# Shaping a minibinder against a DUF1990 protein

The target was a DUF1990 domain-containing protein from Actinomycetota, possibly a single domain of it. Its binding site spanned a helix, neighbouring strands and proline-containing loops.

Target sequence: MMHAVESEERTDAPRPVVETSVEGGRRLASAYWREVERTTRGLVRVRHAPEGPALRALGTSLIKFGPPHIQAAEHRVSCRYPIEGGLLARRPGGSITFAQDGSVLISSISGFHPRLATLPVLYAHVQARIHAVVSRRYFARLVREGAT

Starting 75-residue minibinder: MSLKEEFLRLFRRFRRRGLGLRETLERMAEEFRRRGVDAQWNYDPRERRYYFVLKRRGEPEVMYYDFDEDDDYDA

In silico complex, binder last:
């Protein structure tokens, strides 16, 4: 029985949208967090704090992340946030990663343990759908802004 | 003690002393530099957030701390 959530979205951009640098990795992540707020019309806000970002709604932290780890190499930059907790997490574990590999943009969730284990199929479908929607909008915005 | 734990320990220490956010970040950067860790901070006016970057010499991976400029951190 599977209890961990895996979700990956990819798209080809016409060209790299960020530099393969620490700043490029920062920009990838910032754009995603802004897109979460946009896509949910402010119902989910991202609180950025020294312990890491948290997705907040209804006065509570839905998911808490730790500070990101950024790696930049010649043709790839990635920004990985460990998942540390929150109301929707059963336990710490897994990560969300934003990457640019050449001109391929990637948004992936790996190893997330949802709290509502009694309804894991429904919850996994909803969460994967939300990640896909946010990621597709995020990619579109990155491509649009990188063209300028 | 991990870099994250040390970062948070120093942040809380300086904030409890009543230092403003910018002064806190500068003191933290000085402390990490004294320990041989590349540390710097800046402010992104577009995002209205501060960011703090820690890099160990010779390592490609960077620890990055990003937080809003408002006073949510006093609670």
């Amino acid at each position: 029985m599977m209890h961990a959530v895996e979700s990956e979205e990819r798209t080809d951009a016409p060209r790299p949208v960020v530099e393969t640098s620490v700043e490029g990795g920062r920009r990838l992540a910032s754009a995603y967090w802004r897109e979460v707020e946009r896509t949910t019309r402010g119902l989910v806000r991202v609180r950025h704090a020294p312990e890491g970002p948290a997705l907040r709604a209804l006065g509570t932290s839905l998911i808490k992340f730790g500070p990101p780890h950024i790696q930049a190499a010649e043709h790839r930059v990635s920004c990985r946030y460990p998942i540390e907790g929150g109301l929707l997490a059963r336990r710490p574990g897994g990560s969300i990663t934003f990457a640019q590999d050449g001109s391929v943009l990637i948004s992936s969730i790996s190893g997330f343990h949802p709290r509502l284990a009694t309804l894991p199929v429904l919850y996994a479908h909803v969460q994967a759908r939300i990640h896909a929607v946010v990621s597709r909008r995020y990619f579109a915005r990155l491509v649009r802004e990188g063209a300028t | 003690m991990s870099l994250k734990e040390e970062f948070l320990r120093l942040f809380r220490r300086f904030r409890r002393r009543g230092l403003g956010l910018r002064e806190t970040l500068e003191r933290m950067a000085e402390e990490f530099r004294r320990r041989g860790v590349d540390a710097q901070w800046n402010y992104d006016p577009r995002e209205r957030r501060y960011y703090f970057v820690l890099k160990r010499r010779g390592e490609p991976e960077v620890m990055y701390y990003d937080f809003d400029e408002d006073d949510d951190y006093d609670a």

All structures and outcomes here came from computation, and none was confirmed by experiment. Each design was made from, and compared with, the incumbent, meaning the best design up to that point. Residues belong to the binder unless labelled as the target's.

## 1. Positions 7 and 62

The p.Phe7Tyr and p.Val62Asp design had lower estimated affinity than the incumbent. In the first helix, Tyr7 kept the contact with target Pro50. In the third strand, Asp62 still touched target Val22 but lost the backbone hydrogen bond to target Ile70. A carboxylate probably suited these greasy neighbours poorly.

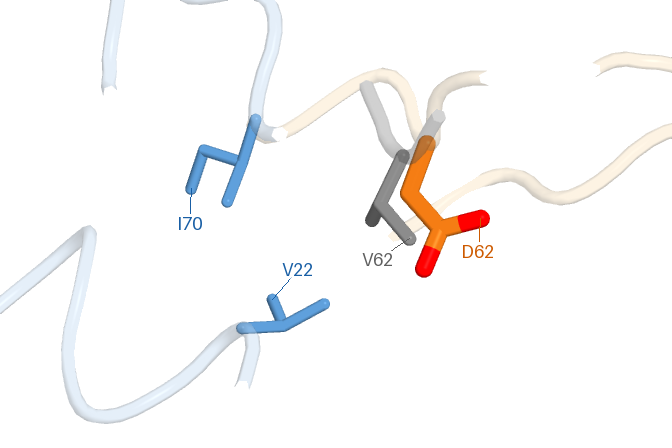
Substitution p.Val62Asp beside target Val22 and Ile70, with the old side chain gray, the new one orange and target residues blue. Throughout, dashed lines are the polar contacts of just the one model drawn; the discussion ignores those that don't recur across predictions.

## 2. Positions 4 and 68

With p.Lys4Phe and p.Asp68Tyr, predicted binding fell far short of the incumbent's, and no reliable pose emerged. Helical Lys4 had formed a salt bridge with target Glu84, which phenylalanine cannot do. Asp68, in the third strand, had hydrogen-bonded to the backbone of target His48. Either change could have been responsible.

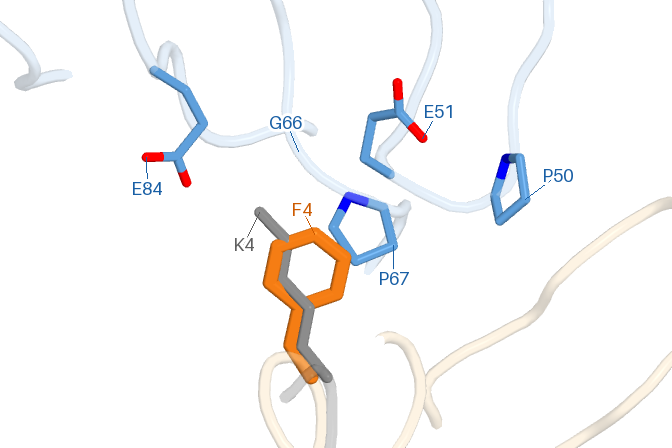
Substitution p.Lys4Phe near target Pro67 and Glu84.

## 3. Positions 61 and 72

On this prediction, p.Glu61Ile with p.Asp72Tyr made binding much weaker. The binder could not be placed with confidence. Of these loop residues, Asp72 had only grazed target Arg47, whereas Glu61 had paired with target Arg80 and rested against target His69 and Gln71, making it the likelier loss.

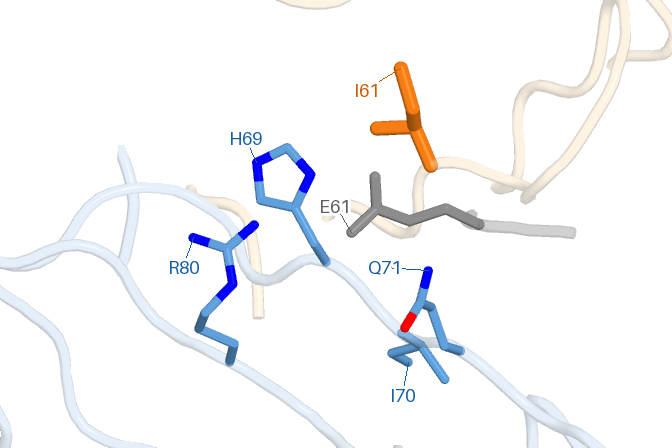
Substitution p.Glu61Ile, overlaid on the earlier pose, with target His69, Gln71 and Arg80.

## 4. Positions 47 and 49

Estimated affinity with p.Glu47Ser and p.Arg49Asn was below the incumbent's. The loop's salt bridge from Glu47 to target Arg34 disappeared, as did the second strand's hydrogen bonds from Arg49 to target Ser30 and His48. The shorter replacements apparently lacked the reach.

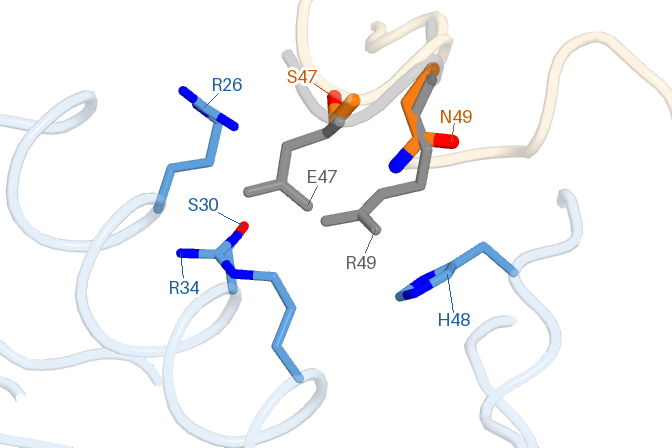
Substitutions p.Arg49Asn and p.Glu47Ser near target Ser30, Arg34 and His48.

## 5. Positions 8 and 73

The p.Leu8Phe and p.Tyr73Trp design outperformed the incumbent in predicted binding, and both substitutions were carried forward. Helical Phe8 lay against target Pro50 and Glu51, as leucine had. Trp73, in the tail, kept target Pro50 but gave up tyrosine's contact with target Ala49 and its hydrogen bond to target His48. Broad aromatic faces stack well on proline, though the contacts alone did not explain the gain.

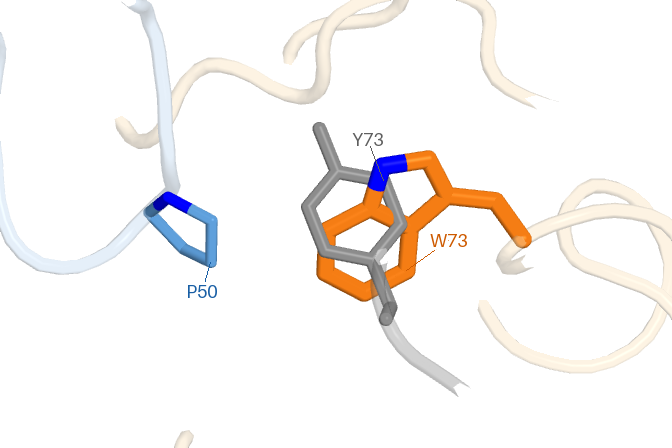
Substitution p.Tyr73Trp at target Pro50, with the old binder overlaid on the new pose.

## 6. Positions 4 and 44

Together, p.Lys4Glu and p.Asp44Thr were predicted to weaken binding greatly. Glu4 drew back from target Pro67 and brought a negative charge near target Glu84. In the first strand, Thr44 lost aspartate's salt bridge to target Arg26. Glu47 picked up that arginine, apparently without making up the deficit.

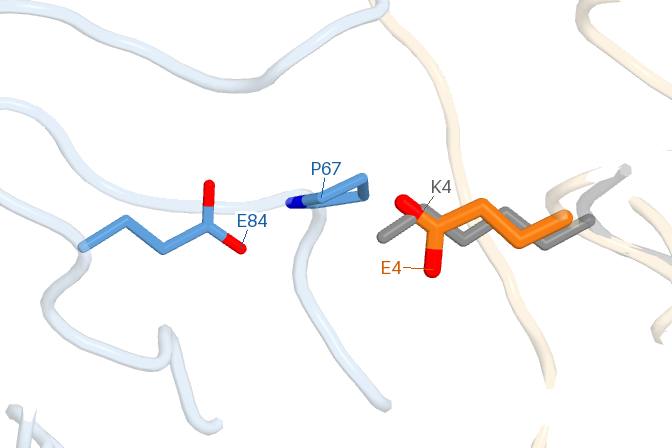
Substitution p.Lys4Glu near target Pro67 and Glu84.

## 7. Positions 47 and 61

The p.Glu47Ile and p.Glu61Tyr design had far lower estimated affinity than the incumbent. Its placement was uncertain, but neither new side chain could supply the charge that had paired Glu47 with target Arg34 and Glu61 with target Arg80.

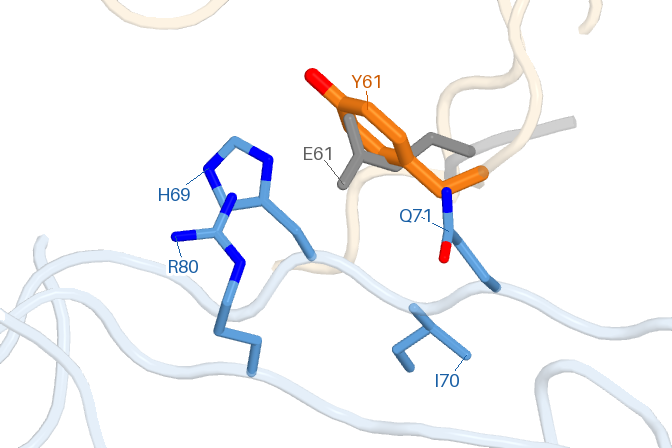
Substitution p.Glu61Tyr with target His69, Gln71 and Arg80.

## 8. Position 62

With p.Val62Tyr alone, modelled binding surpassed the incumbent's, and the substitution was kept. Tyr62 preserved the backbone hydrogen bond to target Ile70 and packed against that residue as well as target Val22. The ring probably covered hydrophobic surface beyond valine's reach. Next door, Glu61 gained a hydrogen bond to target Gln71.

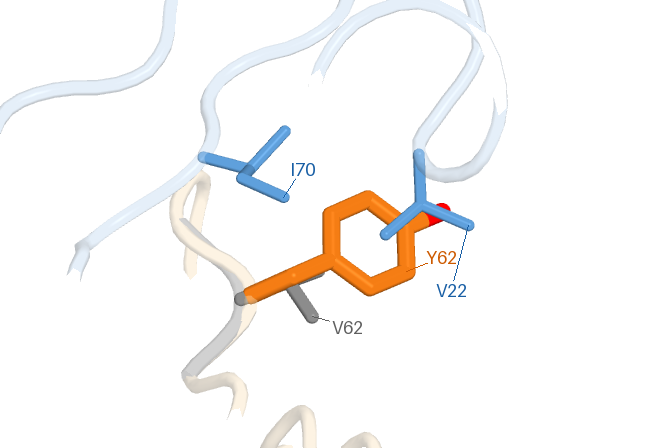
Substitution p.Val62Tyr beside target Val22 and Ile70.

## 9. Positions 8 and 47

Combining p.Phe8Leu and p.Glu47Gln made predicted binding much weaker. Leu8 kept the same partners as phenylalanine, but Gln47 left target Arg34 and hydrogen-bonded to target Arg26. Glutamine is a near match for glutamate in shape, which suggested that charge mattered, although the reversion at position 8 may have contributed.

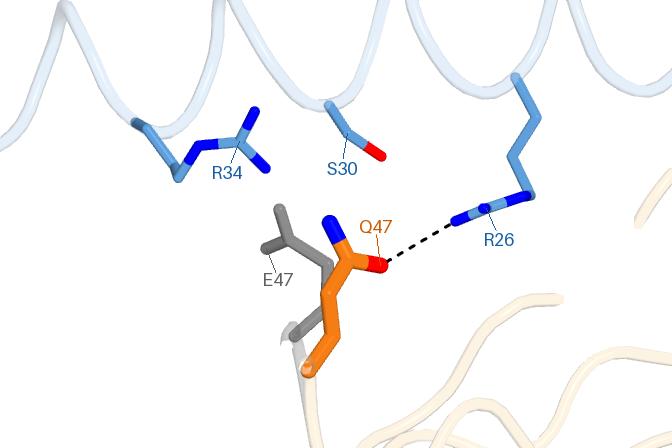
Substitution p.Glu47Gln near target Arg26, Ser30 and Arg34.

## 10. Position 67

Estimated affinity with p.Phe67Asn dropped far below the incumbent's. No dependable pose remained. Phe67, in the third strand, had pressed against target Pro50, and a small polar amide was presumably a poor substitute for that nonpolar ring.

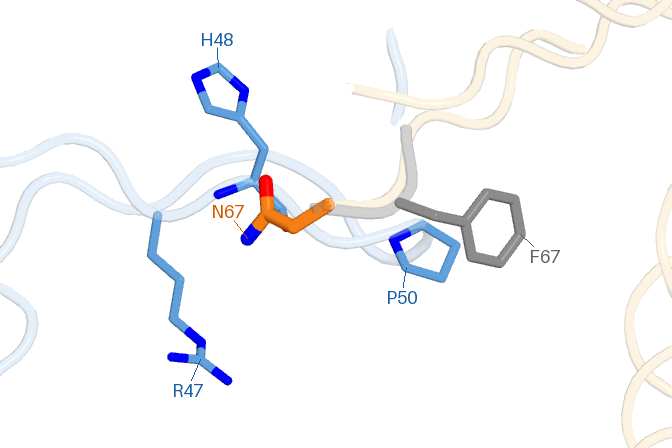
Substitution p.Phe67Asn, overlaid on the earlier pose, near target His48 and Pro50.

## 11. Positions 8 and 46

The p.Phe8Leu and p.Arg46Ile design underperformed the incumbent in predicted binding. Ile46 removed a positive loop charge close to target Arg34, seemingly a relief, and made no lasting contact itself. Leu8 still met target Pro50 and Glu51, while Tyr65 lost target Pro50. This second setback with leucine hinted at a preference for Phe8, without isolating it.

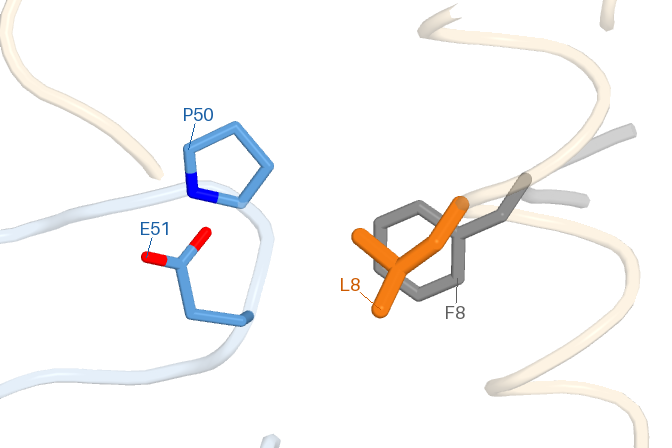
Substitution p.Phe8Leu beside target Pro50 and Glu51.

## 12. Position 51

By itself, p.Tyr51Phe was predicted to weaken binding. This second-strand ring still lay against target Arg26, but without its hydroxyl it could not hydrogen-bond to target Glu23. That bond was the likeliest cause, though packing around target Pro50 also shifted.

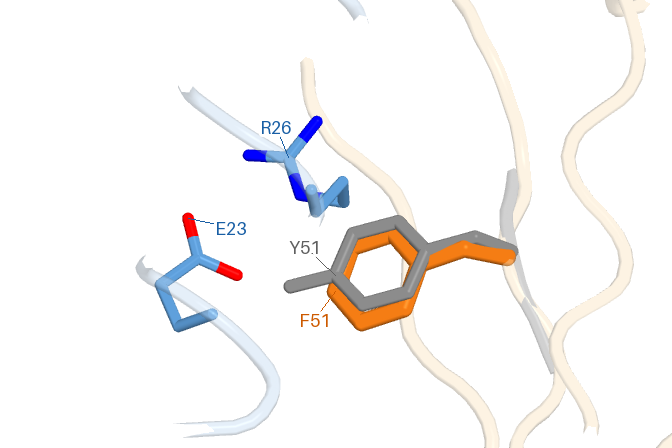
Substitution p.Tyr51Phe with target Glu23 and Arg26.

## 13. Positions 53 and 64

The p.Val53Ile and p.Tyr64Met design had higher estimated affinity and became the incumbent. In the second strand, the longer Ile53 settled against target Val22, which valine had merely brushed. In the third, Met64 retained tyrosine's packing with target Arg26, Pro68 and Ile70, and the backbone hydrogen bond to that proline. Asp66 gained a salt bridge to target Arg26, perhaps given room by the slimmer methionine. The credit belonged to the pair.

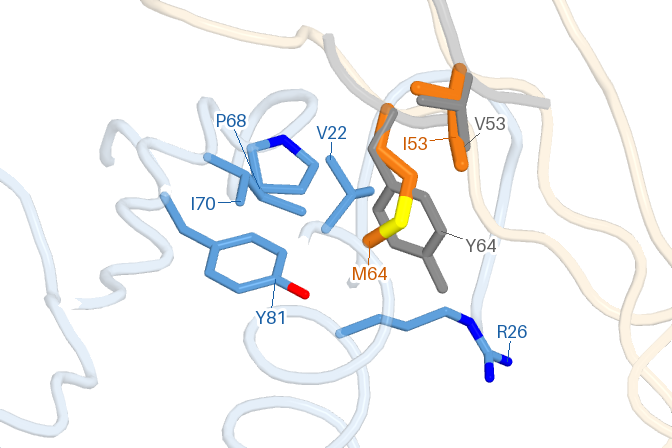
Substitutions p.Tyr64Met and p.Val53Ile with target Val22, Arg26, Pro68 and Ile70.

## 14. Positions 64 and 73

With the reversions p.Met64Tyr and p.Trp73Tyr, modelled binding trailed the incumbent's. Tyr64 kept methionine's partners, but Asp66 lost its salt bridge. Trp73 had by then spread across target Arg47, His48, Ala49 and Pro50, whereas Tyr73 reached only the proline. Either loss could have mattered.

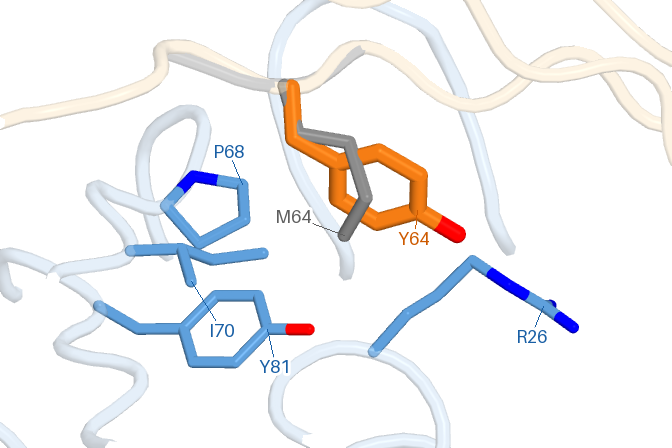
Substitution p.Met64Tyr among target Arg26, Pro68, Ile70 and Tyr81.

## 15. Position 62

On this prediction, p.Tyr62Phe left binding about the same, and the incumbent stayed. Phe62 reproduced the packing with target Val22 and Ile70 and the backbone hydrogen bond. Here, unlike at position 51, the hydroxyl appeared dispensable.

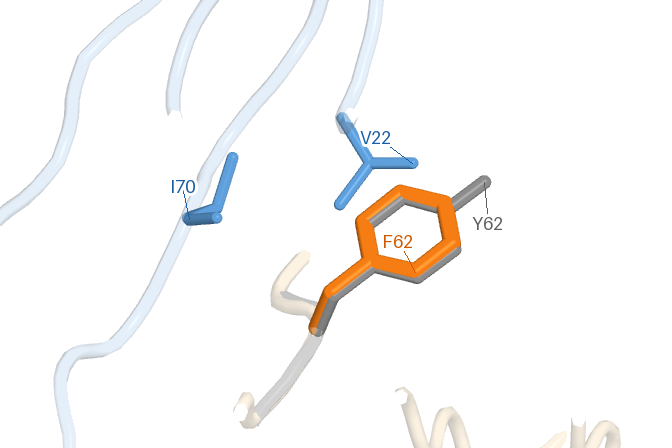
Substitution p.Tyr62Phe beside target Val22 and Ile70.

## 16. Position 67

Estimated affinity with p.Phe67Trp was close to the incumbent's, so Phe67 remained. The larger ring also covered target Ala49 and Pro50. Phe7 and Tyr65 regained target Pro50 while Asp66 lost target Arg26, suggesting that this salt bridge was not essential.

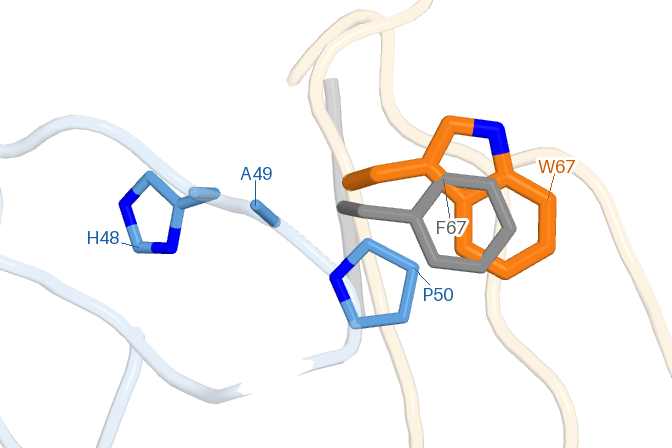
Substitution p.Phe67Trp near target His48, Ala49 and Pro50.

## 17. Positions 42 and 64

The p.Asn42Arg and p.Met64Tyr design fell well behind the incumbent in predicted binding, by a large margin. In the first strand, Arg42 only skimmed target Glu23, and Asp44 ended up near that like charge. Tyr64 added a hydrogen bond to target Tyr81, but Tyr62 lost its packing against target Ile70 and Asp66 its salt bridge. The new bond apparently could not offset these disturbances.

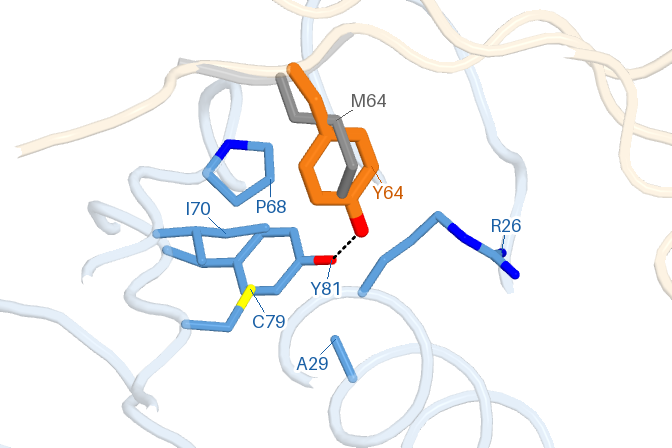
Substitution p.Met64Tyr among target Arg26, Pro68, Ile70 and Tyr81.

## 18. Position 67

Introducing p.Phe67Arg was predicted to make binding much weaker. There was no trustworthy pose to inspect. Phenylalanine had covered target Ala49 and Pro50, a nonpolar patch that probably suited a charged side chain as poorly as it had asparagine.

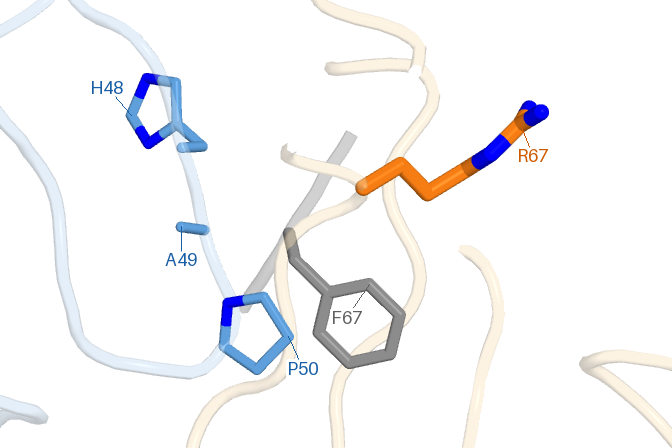
Substitution p.Phe67Arg, overlaid on the earlier pose, near target His48, Ala49 and Pro50.

## What the predictions favored

Design 13 was the best overall, carrying p.Leu8Phe, p.Val53Ile, p.Val62Tyr, p.Tyr64Met and p.Tyr73Trp. Its interface was modelled with confidence, and its predicted binding was far stronger than the starting design's.

Final sequence: MSLKEEFFRLFRRFRRRGLGLRETLERMAEEFRRRGVDAQWNYDPRERRYYFILKRRGEPEYMMYDFDEDDDWDA

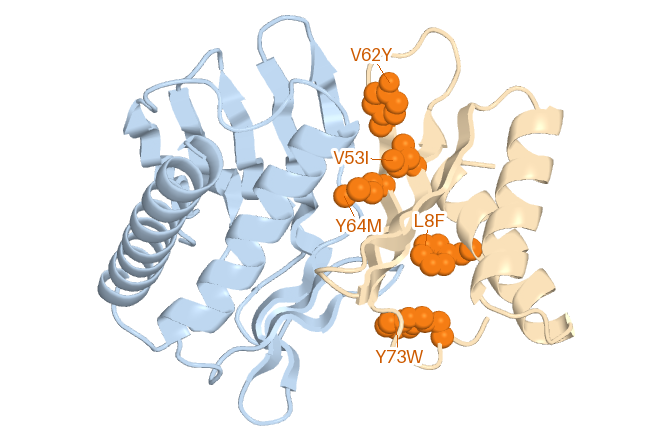
The whole final complex, with the target pale blue, the binder pale orange and side chains that differ from the start as orange spheres.

The predictions favored a third strand held by backbone hydrogen bonds from positions 62, 64 and 68 to target Ile70, Pro68 and His48. Around it they favored nonpolar cover: tyrosine or phenylalanine at 62 against target Val22 and Ile70, and phenylalanine or tryptophan at 67 against target Pro50. Phe8 with Trp73, and Ile53 with Met64, were supported as pairs.

Among polar contacts, they favored the Tyr51 hydroxyl facing target Glu23. Evidence from double substitutions also supported acids at 44, 47 and 61, opposite target Arg26, Arg34 and Arg80, along with Lys4, Arg49 and Asp68. The changes to avoid were neutralizing those acids and putting small polar or charged side chains on the nonpolar patches at 62 and 67.